# Designing a nanobody against a Synechococcus secreted protein

The target is a putative conserved secreted protein from Synechococcus sp. NOUM97013, or possibly one domain of it: MRNQGIDSSKELINIGSQRKDSMKRIFLLCSLIALGSSPALARPWVYLTSFSYGGTGEQCLGAARSALANAGFTREEYTSRFDNQKGGLVEALLTNAPVRAKIECDPKLGITSLAVSGLNNDLTYEKYMELFKAEW

The starting nanobody, numbered sequentially rather than by an antibody scheme: QVQLVESGGGLVQAGGSLRLSCAASGSISNFILMGWYRQAPGKQRELVAAIFTPDGIHYADSVKGRFTISRDNAKNTVYLQMNSLKPGDTAVYYCNLFVQRGGKYHDYWGQGTQVTVSS

The two are predicted to dock like this:
């Protein structure tokens, strides 16, 4: 290993050539590392469950809209009703984070289906639990 | 009515391992969420790990990579494998079950099992 600082003796003559080669190798290694590394893929987290609700499909949709609003899902709100208008789907994005919720109210089965997806595991889980613990 | 019974707690030296078990009994339609919480003296109860229907798992950051939650569906039992234990893992560990029925969620808790990690 080369000494720095104190003892700059007779090996300095070859340093110029080795530094030039070292700079080329460092530059090539940096280029190869940059070209060889793949961009990190986003890893979405998803929480999905289904459970019974207590009232009508219309009451379930109302509960879904309220639960989403109370949990802070206020962007890109969308509601789609089934043809009989007794149930449907509600979805929205969390206001300040990449978290999406979708809720389906099935009036034939009396079942709420809840899906929450996001890029942060803890936040996605927290919001899933807030929606799960709502009044349905 | 559901009853949860924890087992497997005890005293262990730092770096050691324990396996907690939680068996559910009684009448339940579906397991939706089962998990482990812990409470150290003077602290609030905190989530450790949870397992969801159909296949979701969540770990607290403080235990990630050291603890593993698993489920045996035939036995209605959830396990917590605790490796590389630290004195900071000392707590009462509670098994927990959340179920939604008829528009209301219900939570069931075990009695707790003591885990003590000595240095």
């Amino acid at each position: 290993m080369r000494n720095q600082g104190i003892d700059s003796s007779k090996e300095l003559i070859n340093i110029g050539s080795q530094r030039k080669d070292s700079m080329k190798r460092i530059f090539l290694l940096c280029s190869l590392i940059a070209l060889g590394s793949s961009p990190a893929l986003a890893r979405p987290w998803v929480y999905l469950t289904s459970f019974s609700y207590g009232g009508t499909g219309e009451q379930c949709l109302g509960a879904a809209r309220s639960a989403l609003a109370n949990a802070g899902f206020t962007r890109e709100e969308y509601t789609s009703r089934f043809d009989n208008q007794k149930g449907g789907l509600v979805e929205a994005l969390l206001t300040n984070a990449p978290v999406r919720a979708k809720i389906e109210c099935d009036p034939k089965l009396g079942i709420t289906s809840l899906a929450v997806s996001g890029l942060n595991n803890d936040l996605t889980y927290e919001k899933y639990m807030e929606l799960f613990k709502a009044e349905w | 009515q559901v009853q949860l019974v924890e087992s497997g707690g005890g005293l262990v030296q730092a770096g050691g391992s324990l396996r907690l078990s939680c068996a559910a009994s009684g009448s339940i339609s579906n397991f939706i969420l089962m998990g482990w919480y812990r409470q150290a003296p003077g602290k609030q109860r905190e989530l450790v790990a949870a397992i969801f229907t159909p296949d979701g798992i969540h770990y607290a950051d403080s235990v990630k990579g050291r603890f593993t939650i698993s489920r045996d569906n035939a036995k209605n039992t959830v396990y917590l494998q605790m490796n590389s234990l630290k004195p900071g893992d000392t707590a009462v560990y509670y098994c927990n079950l959340f179920v939604q029925r008829g528009g209301k969620y219900h939570d069931y808790w075990g009695q707790g099992t003591q885990v003590t990690v000595s240095s």

Every structure and binding verdict here comes from computation, not experiment.

## CDR2 and CDR3

Q: In the opening round, does the binder gain or lose affinity with P54->G, H58->Y, G103->S and Y105->K?

A: It is predicted to lose affinity, and no reliable pose emerges. In the starting design, our incumbent, H58 rests against target N121, D122 and Y125, G103 makes backbone hydrogen bonds with target S52 and W136, and Y105 lies against target K133. P54 only grazes target L48. Lysine at 105 might repel K133, but no single change can be blamed.

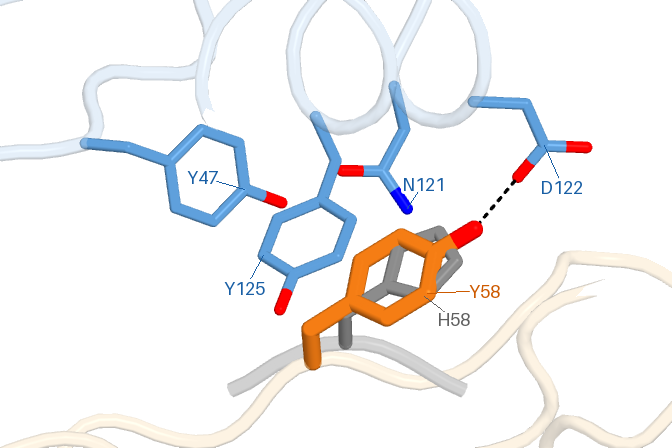
H58->Y beside target Y47, N121, D122 and Y125, with the old side chain gray, the new one orange and target residues blue. Here and below, any dashes link polar atoms that lie close in one sampled model; some don't hold up in repeat predictions, and the text doesn't count them.

Q: How does a variant with F52->W, P54->V, H58->V and G103->V compare with the incumbent?

A: It falls short in predicted affinity and has no convincing placement. Binder F52 normally sits among target Y47, Y125 and Y128. Tryptophan may crowd these rings, while valine at 58 offers the neighbouring helix less surface than histidine.

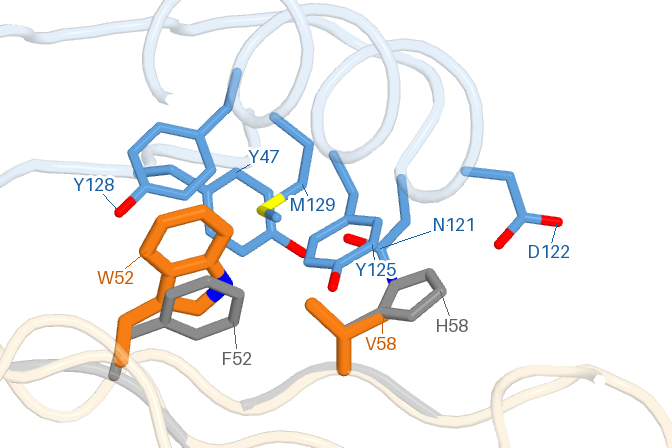
F52->W and H58->V overlaid on the incumbent's pose, near target Y47, D122, Y125 and Y128.

Q: What happens if we go with F52->V, F98->T, Q100->I and Y105->F?

A: Predicted binding weakens, and the pose becomes uncertain. The incumbent's F98 presses on target M129, F132 and K133, while Q100 touches target F51 and F132 and hydrogen-bonds to the backbone of F132 and A134. Isoleucine's side chain cannot make such bonds, and losing the rings at 52 and 98 plausibly adds to the cost.

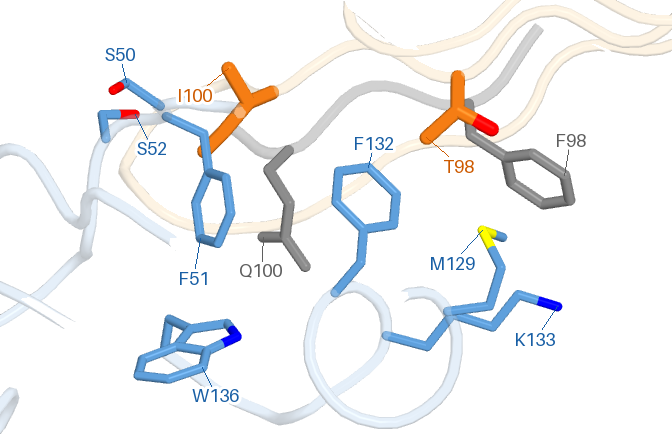
Q100->I and F98->T overlaid on the incumbent's pose, near target F51, M129, F132 and W136.

## CDR1 and the other loops

Q: Would I32->L, L33->I, T53->S and Y105->F make the binder bind any differently?

A: Yes, more weakly according to the prediction, with no dependable pose. In the incumbent, I32 nestles against target T49, F51 and F132, L33 meets target M129, and T53 skims the target's strand. All the changes are chemically mild, and the contacts don't explain the loss.

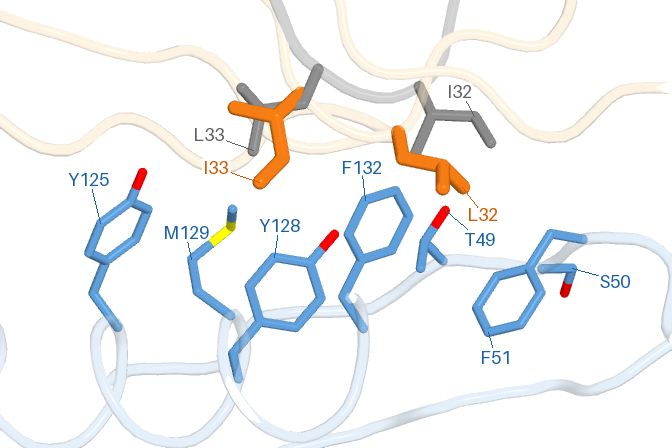
I32->L and L33->I overlaid on the incumbent's pose, near target T49, F51, M129 and F132.

## Around the CDR3 tip

Q: Is binding impaired by G103->N alone?

A: Yes, it is predicted to be impaired, and the binder cannot be placed with certainty. Binder G103 pairs its backbone with those of target S52 and W136. Glycine allows close approaches and unusual backbone angles, so a side chain here probably gets in the way or reshapes the loop.

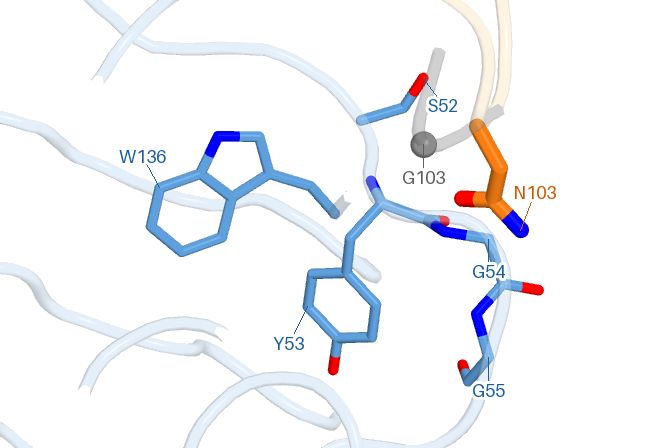
G103->N overlaid on the incumbent's pose, near target S52, G54 and W136.

Q: Does affinity rise or fall with F52->L, H58->Y, G102->Y and G103->R?

A: Computed affinity falls, again without a trustworthy pose. Binder G102 had a backbone hydrogen bond to target S52, and both tip glycines now give way to bulky residues. The previous round suggests that replacing G103 could be enough, so we learn little about 52 or 58.

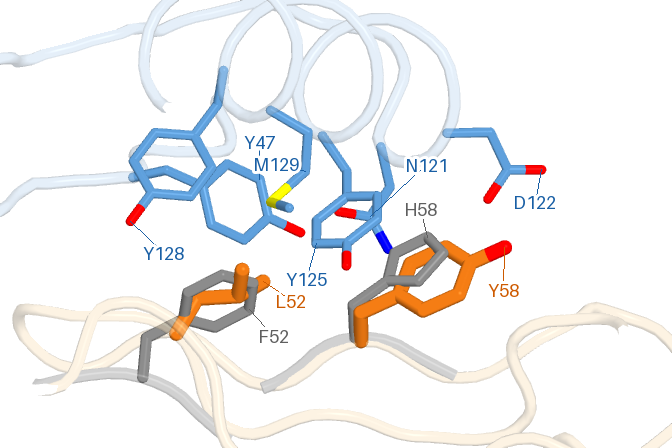
H58->Y and F52->L overlaid on the incumbent's pose, near target Y47, D122, Y125 and Y128.

Q: How does G103->V by itself measure up?

A: It trails the incumbent in predicted affinity and finds no settled pose. Hydrophobic valine fares no better than polar asparagine, which suggests that the backbone pairing with target S52 and W136 depends on glycine's small size or flexibility.

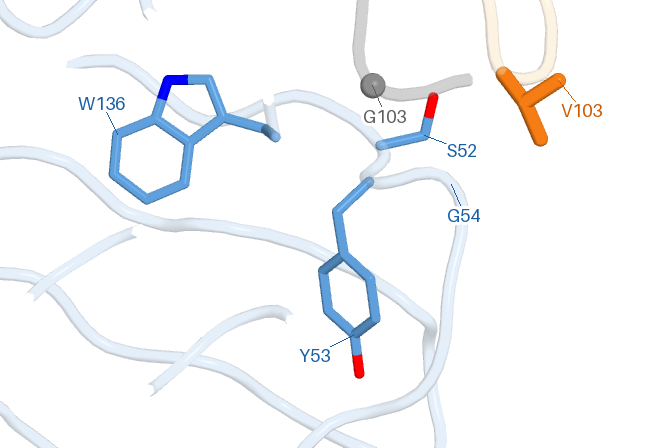
G103->V overlaid on the incumbent's pose, near target S52, Y53 and W136.

## Along the target's helix

Q: What does L33->I alone do to binding?

A: Predicted binding improves, and this variant becomes the incumbent. Leucine at this CDR1 position touched only target M129, whereas isoleucine also reaches Y128 and F132. Binder A50 settles against target Y125 too. Branching closer to the backbone seems to suit this hydrophobic helix face, a benefit that was hidden among the other changes in round 4.

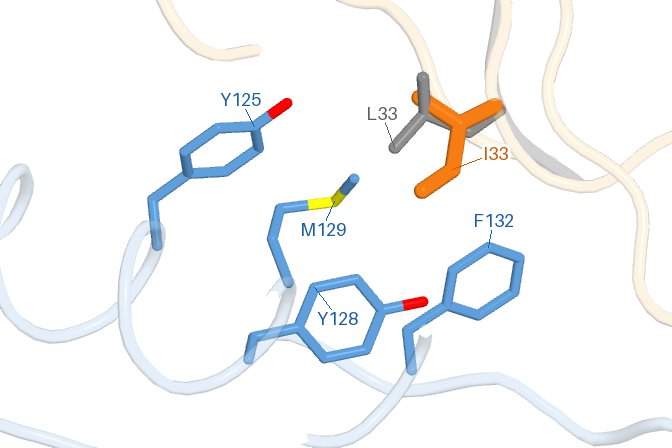
L33->I beside target Y125, Y128, M129 and F132.

Q: Would Y105->P in CDR3 make any difference?

A: Yes, the binder is expected to hold more weakly. Tyrosine lay against target K133, but proline only brushes K133, A134 and E135. Binder I32 also loses target T49, and F98 loses target M129. The ring probably covers the end of the helix, and proline's constrained backbone may shift the loop.

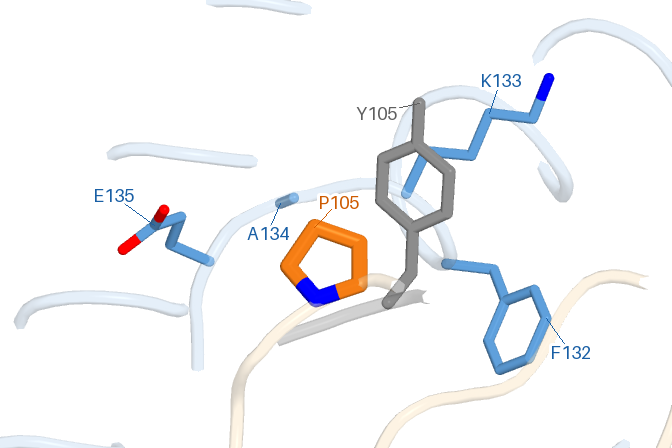
Y105->P beside target F132, K133, A134 and E135.

## The target's tyrosines and nearby surfaces

Q: Is binding hurt by F52->D, V99->A, K104->E and Y105->M?

A: Yes, severely in the prediction, and no credible pose remains. Aspartate puts a charge where binder F52 met target Y47, Y125 and Y128, and position 105 loses its ring. K104 had only slight contact with target E135, which glutamate might repel, and V99 just grazed target F132. Burying the aspartate is a plausible cause, though it isn't tested alone.

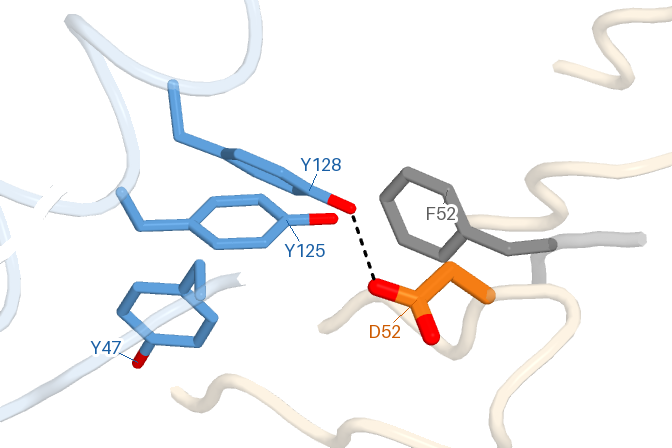
F52->D beside target Y47, Y125 and Y128.

Q: Is affinity gained or lost with I32->N, D55->G, H58->Y and V99->S?

A: The predicted gain is large, and the new incumbent carries all four changes along with I33. N32 keeps isoleucine's contacts with target T49 and F132 and adds a hydrogen bond to the backbone of target S50. Y58 covers target Y47, N121, D122 and Y125 as histidine did, but hydrogen-bonds to D122 instead of Y47 and N121. Position 55 still makes no lasting contact, and 99 still only grazes F132.

Elsewhere, binder Q100 reaches target W136 and G102 gains a backbone-to-backbone bond with target S52, while F98 leaves target K133. The new hydrogen bonds may explain the gain, but the credit belongs to the group. H58->Y also appeared in rounds 1 and 6, where replacing G103 may have masked any benefit.

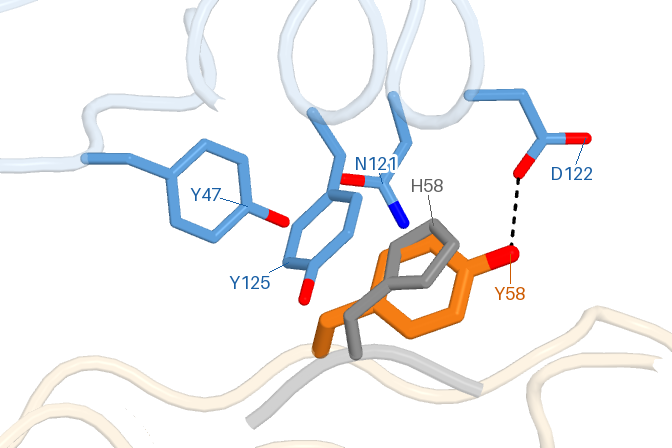
H58->Y beside target Y47, N121, D122 and Y125.

Q: How does a design with N32->Y, F52->N, Q100->R and G103->S compare with the incumbent?

A: Its modelled affinity is lower. Y32 gives up the bond to target S50 and hardly touches F132. N52 trades aromatic packing for hydrogen bonds to target Y128 and the L48 backbone. R100 preserves glutamine's contacts, but S103 loses the pairing with target S52 and W136. Binder F98 slips off target M129, and Y105 off F132 and K133. New contacts from binder F31 and L47 apparently don't compensate.

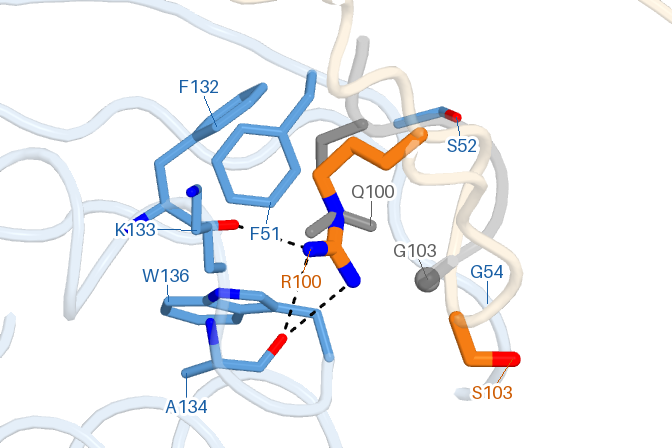
Q100->R and G103->S beside target F51, S52, F132, A134 and W136.

## Where the target's strands meet its helix

Q: What happens to binding with I57->Y, F98->I, G102->P and K104->R?

A: It gets much weaker in the prediction. I98 keeps target M129 and F132 and adds K133, while 57 and 104 remain peripheral. P102 leans on target S52 and Y53, but lacks a backbone NH and loses glycine's hydrogen bonds to S52. Binder N32 also loses its hold on target T49, S50 and F132, although F31 moves against S50 and F51. Proline is a reasonable suspect, but it doesn't act alone here.

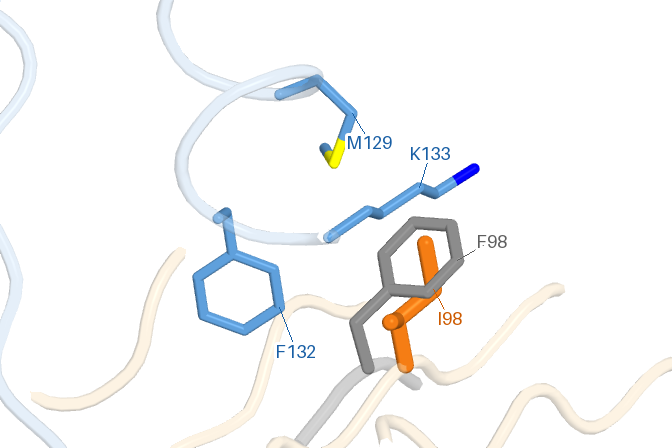
F98->I beside target M129, F132 and K133.

Q: Would Y58->R alone alter binding?

A: Yes, it is predicted to be far weaker. Arginine forms a salt bridge with target D122 and hydrogen bonds to Y47 and N121, but of tyrosine's packing it keeps only Y125. Binder N32, I33 and A50 also lose target T49, Y128 and Y125, respectively. A well-fitted ring appears to be worth more here than a complementary charge.

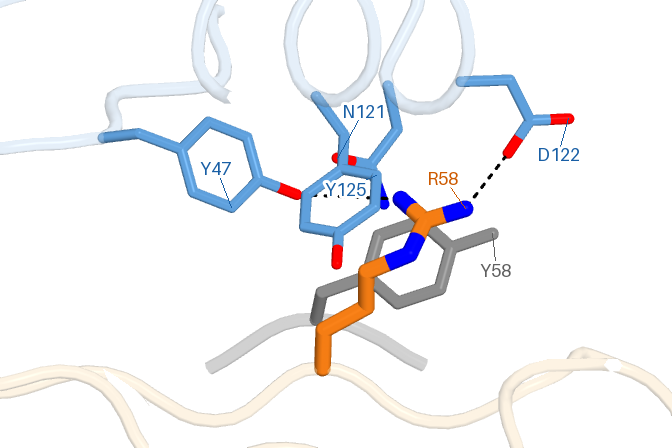
Y58->R beside target Y47, N121, D122 and Y125.

Q: Do N32->G, F52->I, P54->Q and Y58->W impair binding?

A: Yes, the computed loss is large. G32 drops out of the interface, and I52 keeps target Y47 and Y128 but loses T49 and Y125. W58 still hydrogen-bonds to target D122 yet no longer packs against it or Y47. Binder G102 and G103 lose their backbone pairing with target S52, and Q100 leaves W136. Gains, including hydrogen bonds from Q54 to target T49 and from I57 to target Y47, seem too small to offset this.

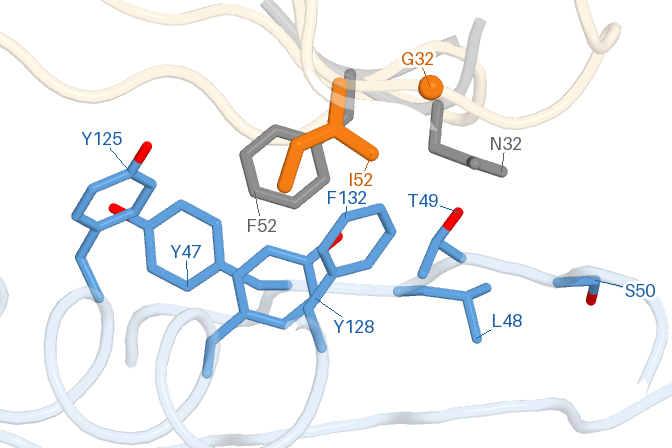
F52->I and N32->G beside target Y47, T49, S50, Y125, Y128 and F132.

## What this target wants

The best design comes from round 11 and carries I32->N, L33->I, D55->G, H58->Y and V99->S. It has a confidently modelled interface and is predicted to bind far better than the start.

Its sequence: QVQLVESGGGLVQAGGSLRLSCAASGSISNFNIMGWYRQAPGKQRELVAAIFTPGGIYYADSVKGRFTISRDNAKNTVYLQMNSLKPGDTAVYYCNLFSQRGGKYHDYWGQGTQVTVSS

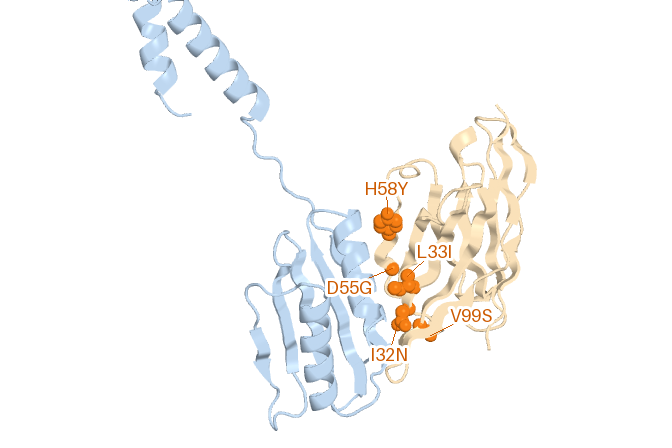
The final complex, with the target pale blue, the binder pale orange and side chains that differ from the start as orange spheres.

The predictions favor hydrophobic and aromatic cover for the target's helix. Binder I33 fits Y128, M129 and F132, supported by F98, while Y105 covers F132 and K133. Binder F52 sits among the target's tyrosines, and L47 and A50 meet Y125. At 58, the favored residue is a tyrosine that both packs and hydrogen-bonds to target D122.

Along the target's strand and C-terminal end, they favor hydrogen bonds to the backbone: binder N32 to S50, Q100 to F132 and A134, G102 to S52, and G103 to S52 and W136.

Single changes argue against replacing G103, putting proline at 105 or swapping the ring at 58 for arginine. Replacing F52 or G102 also looks unfavorable, although that evidence comes only from combined changes.